A single tyrosine stands out in this site, its broad ring and polar tip set among mostly small or aliphatic side chains on the target's helices. The target is a STAS domain-containing protein from Undibacterium, possibly one domain of a longer chain, and the binder is an antibody Fv.

Target sequence: MSMQAANDLNVNSATAILQSGLVAIAAGSTDFDMSRYTVVDSVAVTVMLAWQRAAVAAGKTATFRGVQDNLRSLIALYGVTDLLALEDQERH

Starting design: VH: QVQLVQSGAEVKKPGSSVKVSCKASGGTFLNLAISWVRQAPGQGLEWMGRIIPIVGRANYAQKFQGRVTITADESTSTAYMELSSLRSEDTAVYYCASTDLFRAKNSLALDIWGQGTMVTVSS VL: DIQMTQSPSSLSASVGDRVTITCRASQGINNYLAWYQQKPGKAPKLLIYDLDKLETGVPSRFSGSGSGTDFTFTISSLQPEDIATYYCQQLFSPLPTFGGGTKVEIK

The two are predicted to dock like this:
Amino acid sequence: MSMQAANDLNVNSATAILQSGLVAIAAGSTDFDMSRYTVVDSVAVTVMLAWQRAAVAAGKTATFRGVQDNLRSLIALYGVTDLLALEDQERH
Amino acid sequence: QVQLVQSGAEVKKPGSSVKVSCKASGGTFLNLAISWVRQAPGQGLEWMGRIIPIVGRANYAQKFQGRVTITADESTSTAYMELSSLRSEDTAVYYCASTDLFRAKNSLALDIWGQGTMVTVSS
Amino acid sequence: DIQMTQSPSSLSASVGDRVTITCRASQGINNYLAWYQQKPGKAPKLLIYDLDKLETGVPSRFSGSGSGTDFTFTISSLQPEDIATYYCQQLFSPLPTFGGGTKVEIK
């Protein structure tokens, strides 16, 4: 069991994760659950930008839910917060 | 390793525009952020703006908002910086610099720099 | 914009001296700080990123430290090839800014 054994979205896992998201976008699915990615580096932002580019090319917008604070901080540093439809982590 | 090669020196008159090119080679262009930094003679470094080519997003320093346009041509792996309404105080060396977005770090520090392009604005 | 105040503006030191350069940010910038070296007539070169991480190929005599708003760059033993101007840069905001630079010369 473990469809996602690692909580990593980093340089080692990014290619496979990127490709799976691109397949999902091509099939019409543009809602991404980011809550499992607790070990991230700047490559996570790169993957999200690539997904957004692909979604826009398909006439859609990628949405991202469960983005944790460390990843939100990285997105802000890139100056691309407004390009990524980030949903709140918490709905209390 | 990525290399950045810039277009040659230019002499311009006040009120005109300049467009400097920055060609990337030896890497994957869409994995880069490209920044532009200028340095007037005898002065420090001044960040002007950045483009992230994979999404076409440019961000500009407030000082240059409205005068600078930064673009990227994915097909030629080339970024451009155009500065309009030139004044004598725009005389500077203009550098492009890249950040490898597939490298593990927490910021957009400028990994690789072009050789610089001297732009002289004189009447 | 976040202002970076770098000091001193210039210094002279002997080969083998410990050299210290400081930058102060106008607000907290966490670890989002880089240091660059620019030798006369050359483009800048990244030395240190993410506060204290050495870029590949950078000699270990270079180091960075600090926290909050106060940051320090150190050359543990100055070498002749270290004649350059050094710049800090904050990368905390999407609009990064440089310090004013510190020119380092050999006595």

Every structure and binding effect described here is computed, not measured. Residues are numbered sequentially along each chain. The starting design, which the modelling cannot place on the target with confidence, is the first lead.

## Step 1: Light-chain F92L and P94Y

Together, light-chain F92L and P94Y in CDR-L3 are predicted to diminish binding. Neither version has a reliable pose, so contacts cannot explain the difference. The starting design stays.

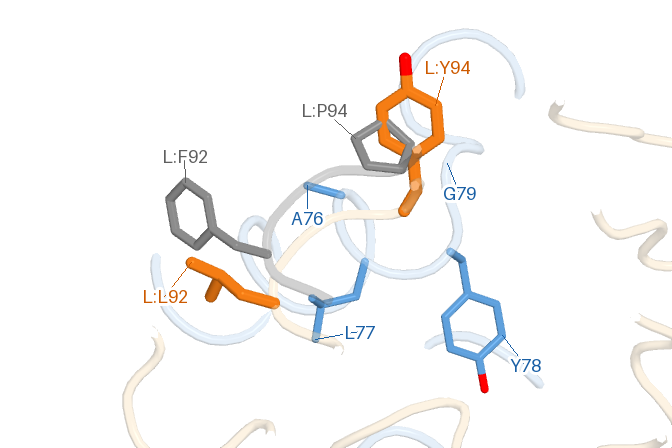
Light-chain F92L and P94Y beside target Ala76, Leu77, Tyr78 and Gly79, with old side chains gray, new ones orange and target residues blue. Here and below, any dashes link polar atoms that lie close in one sampled model; a bond that most other predictions lack is treated as absent in the text.

## Step 2: Light-chain F92G

The replacement F92G in the light chain is predicted to boost binding greatly. A credible pose now emerges, with Gly92 just grazing target Leu77. Glycine has no side chain to offer, so the gain probably comes from removing an obstructive ring or freeing the loop's backbone. This becomes the current lead.

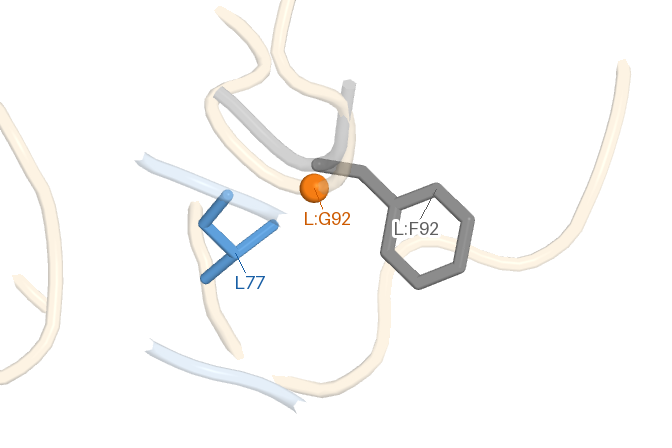
Light-chain F92G beside target Leu77.

## Step 3: Heavy-chain A104S and L108P

Heavy-chain A104S and L108P, both in CDR-H3, are predicted to boost binding. Ala104 only brushes target Val11 and Asp41, whereas serine's hydroxyl forms a hydrogen bond with Asp41. Pro108 rests against target Tyr78, as the leucine does, and may stiffen the loop.

Elsewhere, heavy-chain Arg50 gains packing against Tyr78, and heavy-chain Asn106 gains a backbone hydrogen bond to it. The credit cannot be divided between the replacements, and both carry forward.

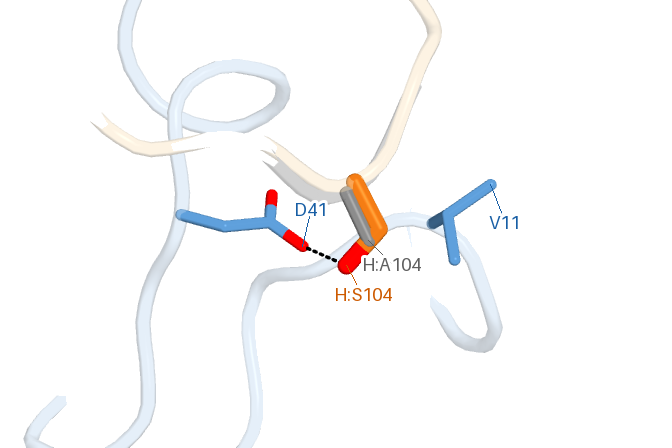
Heavy-chain A104S with target Val11 and Asp41.

## Step 4: Heavy-chain L101I

Predicted binding diminishes with heavy-chain L101I. In CDR-H3, Leu101 lies against target Thr46 and Tyr78 and makes a backbone hydrogen bond to Thr46. Isoleucine keeps Tyr78, but its other packing and its hydrogen bond move to target Ser42. Branching closer to the backbone may fit this spot less well, and leucine stays.

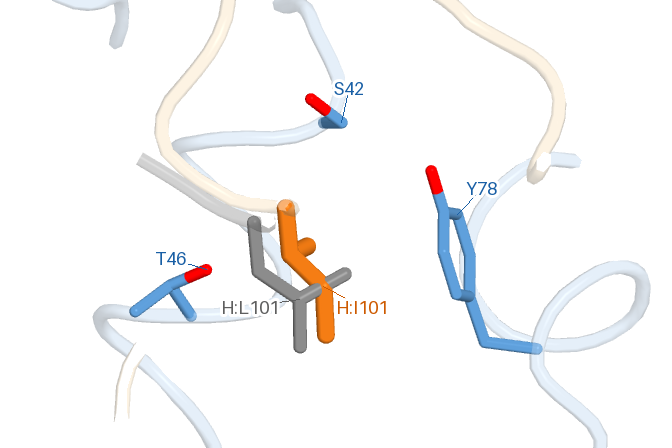
Heavy-chain L101I with target Ser42, Thr46 and Tyr78.

## Step 5: Light-chain Y32S

Light-chain Y32S, in CDR-L1, is predicted to diminish binding. The tyrosine ring leans on target Leu77, which the short serine hardly reaches. Heavy-chain Asn106 also loses its packing with target Leu74 and its hydrogen bond to Tyr78, suggesting that the ring helps support CDR-H3. The current lead keeps its tyrosine.

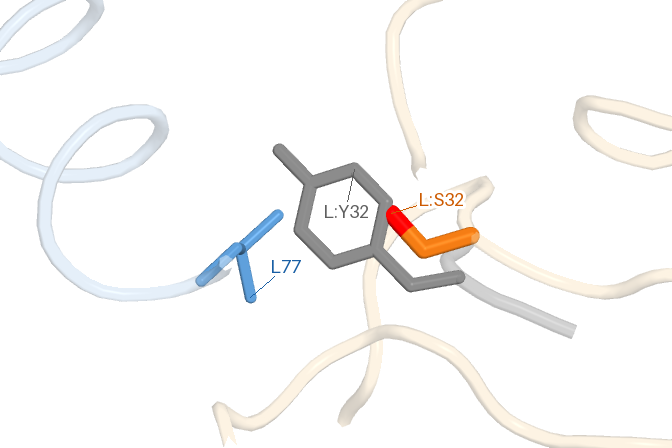
Light-chain Y32S beside target Leu77.

## Step 6: Light-chain P94V

With light-chain P94V, predicted binding is essentially unchanged. Proline skims target Ala76, Leu77 and Gly79, and valine adds only a faint touch on Tyr78, while heavy-chain Arg50 stops packing against that ring. This peripheral position seems to accept either compact side chain. Proline is retained.

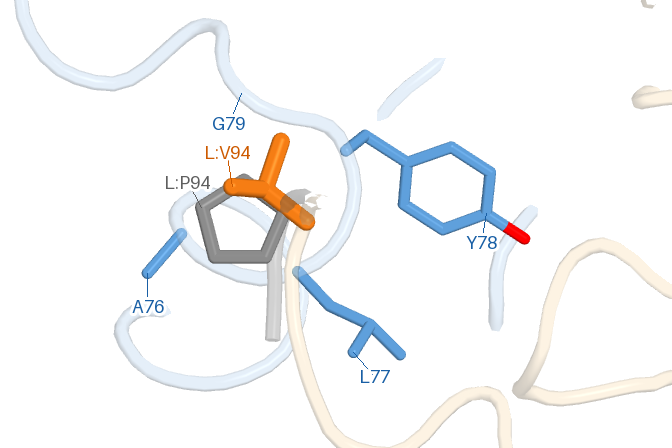
Light-chain P94V with target Ala76, Leu77, Tyr78 and Gly79.

## Step 7: Light-chain L91S

The CDR-L3 replacement light-chain L91S is predicted to diminish binding, and is not kept. Both side chains have only marginal contact with target Leu77, but with serine, heavy-chain Asn106 loses its hold on target Leu74 and Tyr78. Leucine's hydrophobic bulk may matter mainly for bracing the neighbouring heavy-chain loop.

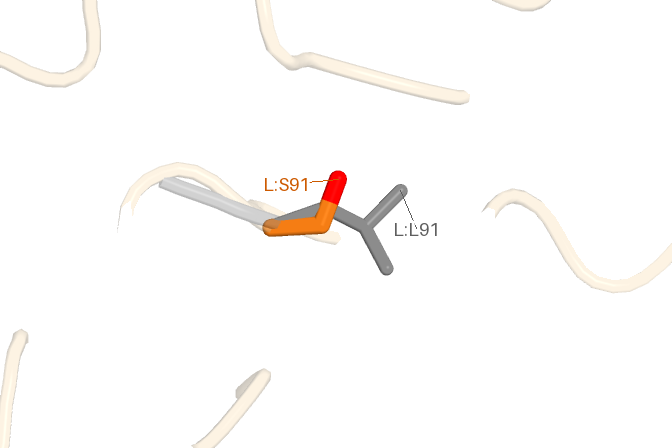
Light-chain L91S, with no target residue close enough to be drawn.

## Step 8: Heavy-chain L30Y and N106L

Combining heavy-chain L30Y and N106L is predicted to diminish binding. In CDR-H1, Tyr30 settles against target Arg53, which leucine scarcely meets. In CDR-H3, Leu106 keeps asparagine's packing with target Leu74 and adds Asp41, but gives up the backbone hydrogen bond to Tyr78.

That lost bond, or a greasy side chain beside a charged aspartate, could outweigh the added packing, though neither replacement is tested alone. Both are dropped.

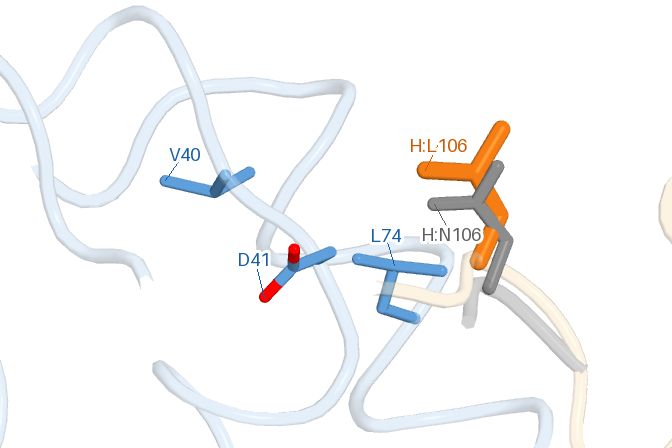
Heavy-chain N106L with target Val40, Asp41 and Leu74.

## Step 9: Heavy-chain L101Y

Heavy-chain L101Y is predicted to diminish binding. Tyrosine preserves the packing with target Thr46 and Tyr78, adds Ser42, and makes backbone hydrogen bonds with Ser42 and Val43. However, the hydrogen bond to Thr46 disappears, as it does with isoleucine, and so does the one between heavy-chain Asn106 and Tyr78. The ring may gain its contacts by pushing the loop out of a better position, and Leu101 remains.

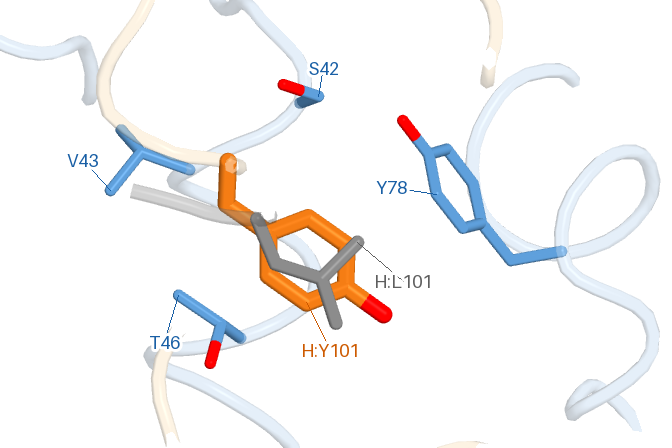
Heavy-chain L101Y with target Ser42, Val43, Thr46 and Tyr78.

## Step 10: Heavy-chain V55Y and L101T

Made together, heavy-chain V55Y and L101T are predicted to diminish binding sharply. In CDR-H2, Tyr55 extends valine's contacts with target Leu49 and Leu83 to Gln52 and Arg53. Thr101 gives up Thr46 and Tyr78 and merely skirts target Val11 and Asp41 through Val43.

Other contacts shift too. Heavy-chain Phe102 trades target Ala14 and Thr46 for Val11, Ala33 meets Tyr78, and Asn106 leaves Leu74. The binder appears to reseat itself, and either replacement could be responsible. Neither is kept.

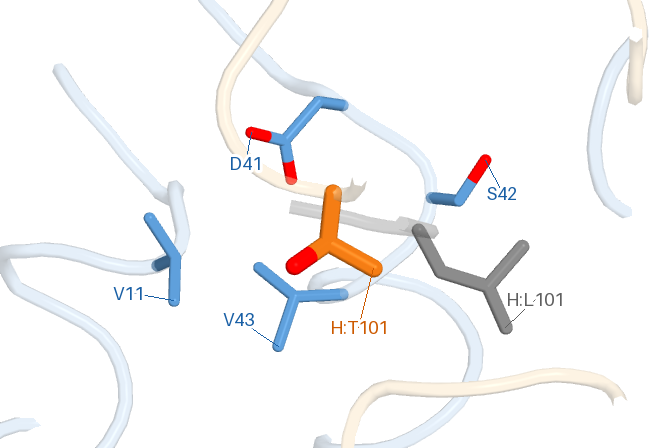
Heavy-chain L101T with target Val11, Asp41, Ser42 and Val43, the old binder laid onto the new pose.

## Step 11: Heavy-chain K105R

Swapping one positive side chain for another, heavy-chain K105R leaves predicted binding about level. Both residues make the same backbone hydrogen bonds with target Ser42, which likely explains why the side chain matters little at this CDR-H3 position. The current lead keeps lysine.

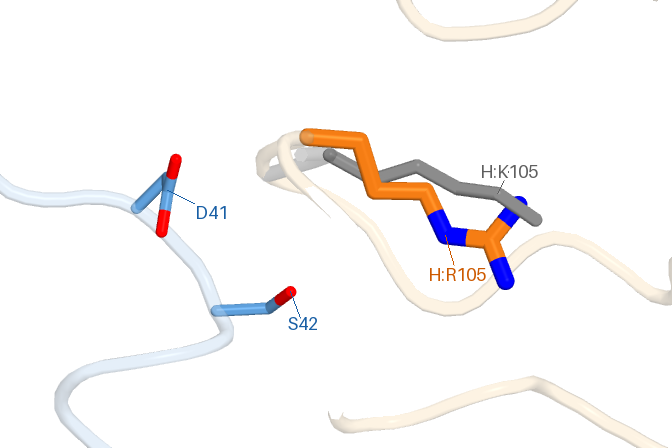
Heavy-chain K105R with target Asp41 and Ser42.

## Step 12: Heavy-chain I54L and K105S

Little change in binding is predicted for heavy-chain I54L with K105S. In CDR-H2, leucine reproduces isoleucine's packing with target Leu49, Ala50 and Arg53, along with the backbone hydrogen bond to Arg53. Ser105 preserves the bonds to target Ser42. Heavy-chain Asn106 loses its hydrogen bond to Tyr78, so that loss is not always accompanied by a net cost. The pair is not adopted.

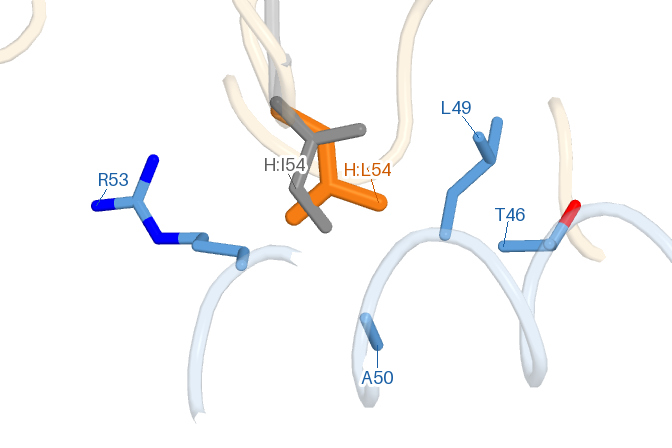
Heavy-chain I54L with target Thr46, Leu49, Ala50 and Arg53.

## Step 13: Heavy-chain R50V and R103A

Heavy-chain R50V and R103A together are predicted to diminish binding severely. Arg50, in CDR-H2, both lies against target Tyr78 and hydrogen-bonds to its backbone, while valine can only pack. In CDR-H3, Ala103 loses arginine's backbone hydrogen bond to target Ser42.

Heavy-chain Asn106 also lets go of Leu74 and Tyr78. Losing several polar anchors at once plausibly explains the drop, though each arginine's share is unknown. Both arginines stay.

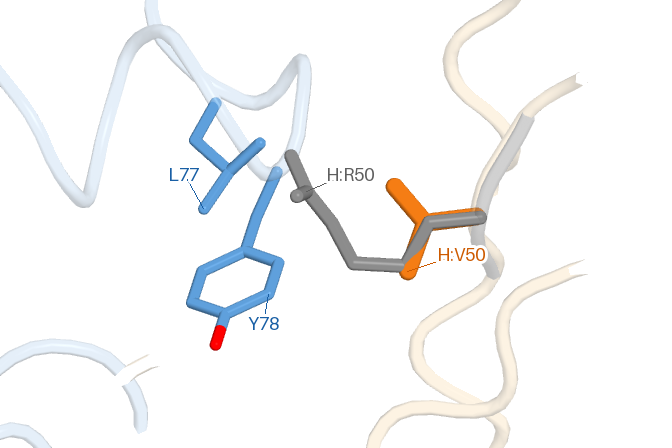
Heavy-chain R50V with target Leu77 and Tyr78, the old binder laid onto the new pose.

## Step 14: Heavy-chain I54L and F102M

Paired with F102M, heavy-chain I54L is predicted to boost binding. Leu54 again matches isoleucine's contacts. In CDR-H3, Met102 keeps phenylalanine's packing with target Val43 and Thr46 but loses Ala14.

The contacts do not explain the gain, although flexible methionine may fit the helix surface more comfortably than a rigid ring. Neither replacement is isolated, and both enter the current lead.

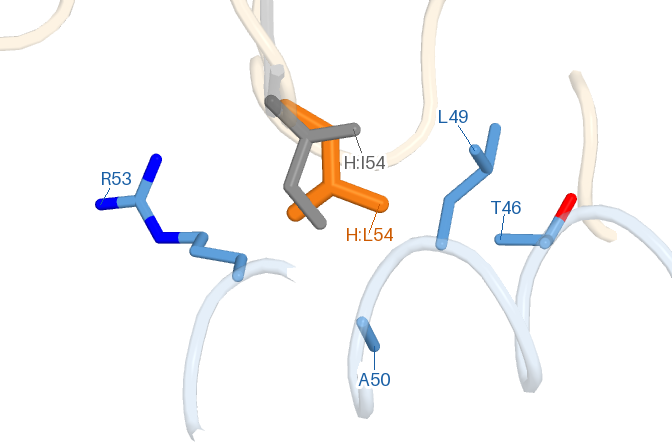
Heavy-chain I54L with target Thr46, Leu49, Ala50 and Arg53.

## Step 15: Light-chain G92H

Binding is predicted to diminish with light-chain G92H. Histidine makes no more than glycine's glancing contact with target Leu77. Meanwhile, heavy-chain Arg50 loses its packing against target Tyr78, and Asn106 its hydrogen bond there. As with the original phenylalanine, a ring at this position seems to disturb how the binder sits. Glycine stays.

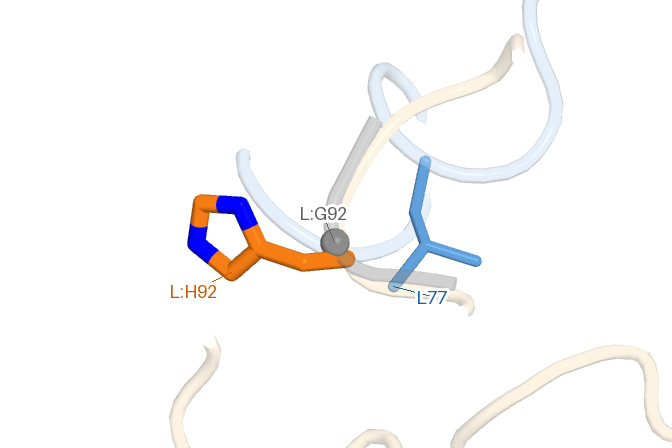
Light-chain G92H beside target Leu77.

## Step 16: Heavy-chain L54I and light-chain Y32L

Heavy-chain L54I and light-chain Y32L are jointly predicted to diminish binding. Position 54 keeps its contacts, but Leu32 hardly reaches target Leu77. Heavy-chain Asn106 loses Leu74 and Tyr78, while Leu101 picks up backbone hydrogen bonds with target Ser42 and Val43. The resemblance to Y32S points toward the missing tyrosine, without clearing L54I. Neither carries forward.

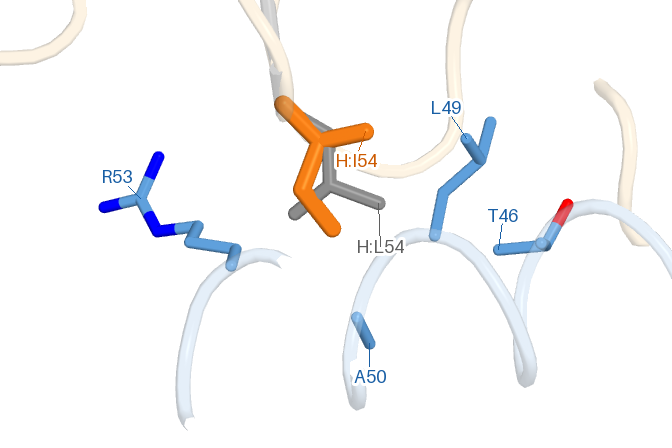
Heavy-chain L54I with target Thr46, Leu49, Ala50 and Arg53.

## What this target wants

The best design is the one from step 14, carrying light-chain F92G and heavy-chain I54L, F102M, A104S and L108P. It has a confidently modelled interface and is predicted to bind far better than the start.

Final design: VH: QVQLVQSGAEVKKPGSSVKVSCKASGGTFLNLAISWVRQAPGQGLEWMGRIIPLVGRANYAQKFQGRVTITADESTSTAYMELSSLRSEDTAVYYCASTDLMRSKNSPALDIWGQGTMVTVSS VL: DIQMTQSPSSLSASVGDRVTITCRASQGINNYLAWYQQKPGKAPKLLIYDLDKLETGVPSRFSGSGSGTDFTFTISSLQPEDIATYYCQQLGSPLPTFGGGTKVEIK

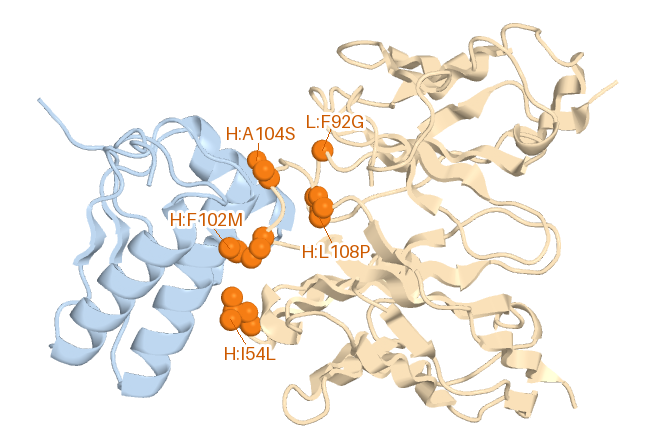
The final complex, with the target pale blue, the binder pale orange and side chains that differ from the start as orange spheres.

The predictions favor surrounding target Tyr78 with both packing and hydrogen bonds. Heavy-chain Leu101 and Pro108 supply hydrophobic surface, Asn106 makes a backbone hydrogen bond, and Arg50 both packs and bonds. Leucine is preferred at 101, where every alternative tried loses the hydrogen bond to target Thr46.

Nearby, the favored CDR-H3 places flexible, hydrophobic Met102 against target Val43 and Thr46, and small, polar Ser104 at Asp41. Heavy-chain Arg103 and Lys105 hold target Ser42 through backbone hydrogen bonds, with latitude in the side chain at 105.

In CDR-H2, aliphatic Leu54 and Val55 cover target Leu49, Ala50 and Leu83. Heavy-chain Arg57 forms a salt bridge with target Asp82, and heavy-chain framework Glu74 forms one with target Arg53, though neither pairing is tested by a replacement.

On the light chain, the predictions favor an aromatic ring at 32 against target Leu77, leucine at 91 and glycine at 92. They argue against bulk at light-chain 92, shrinking light-chain 32 or 91, removing heavy-chain Arg50 and Arg103 together, and adding contacts at the expense of CDR-H3's hold on target Thr46 and Tyr78.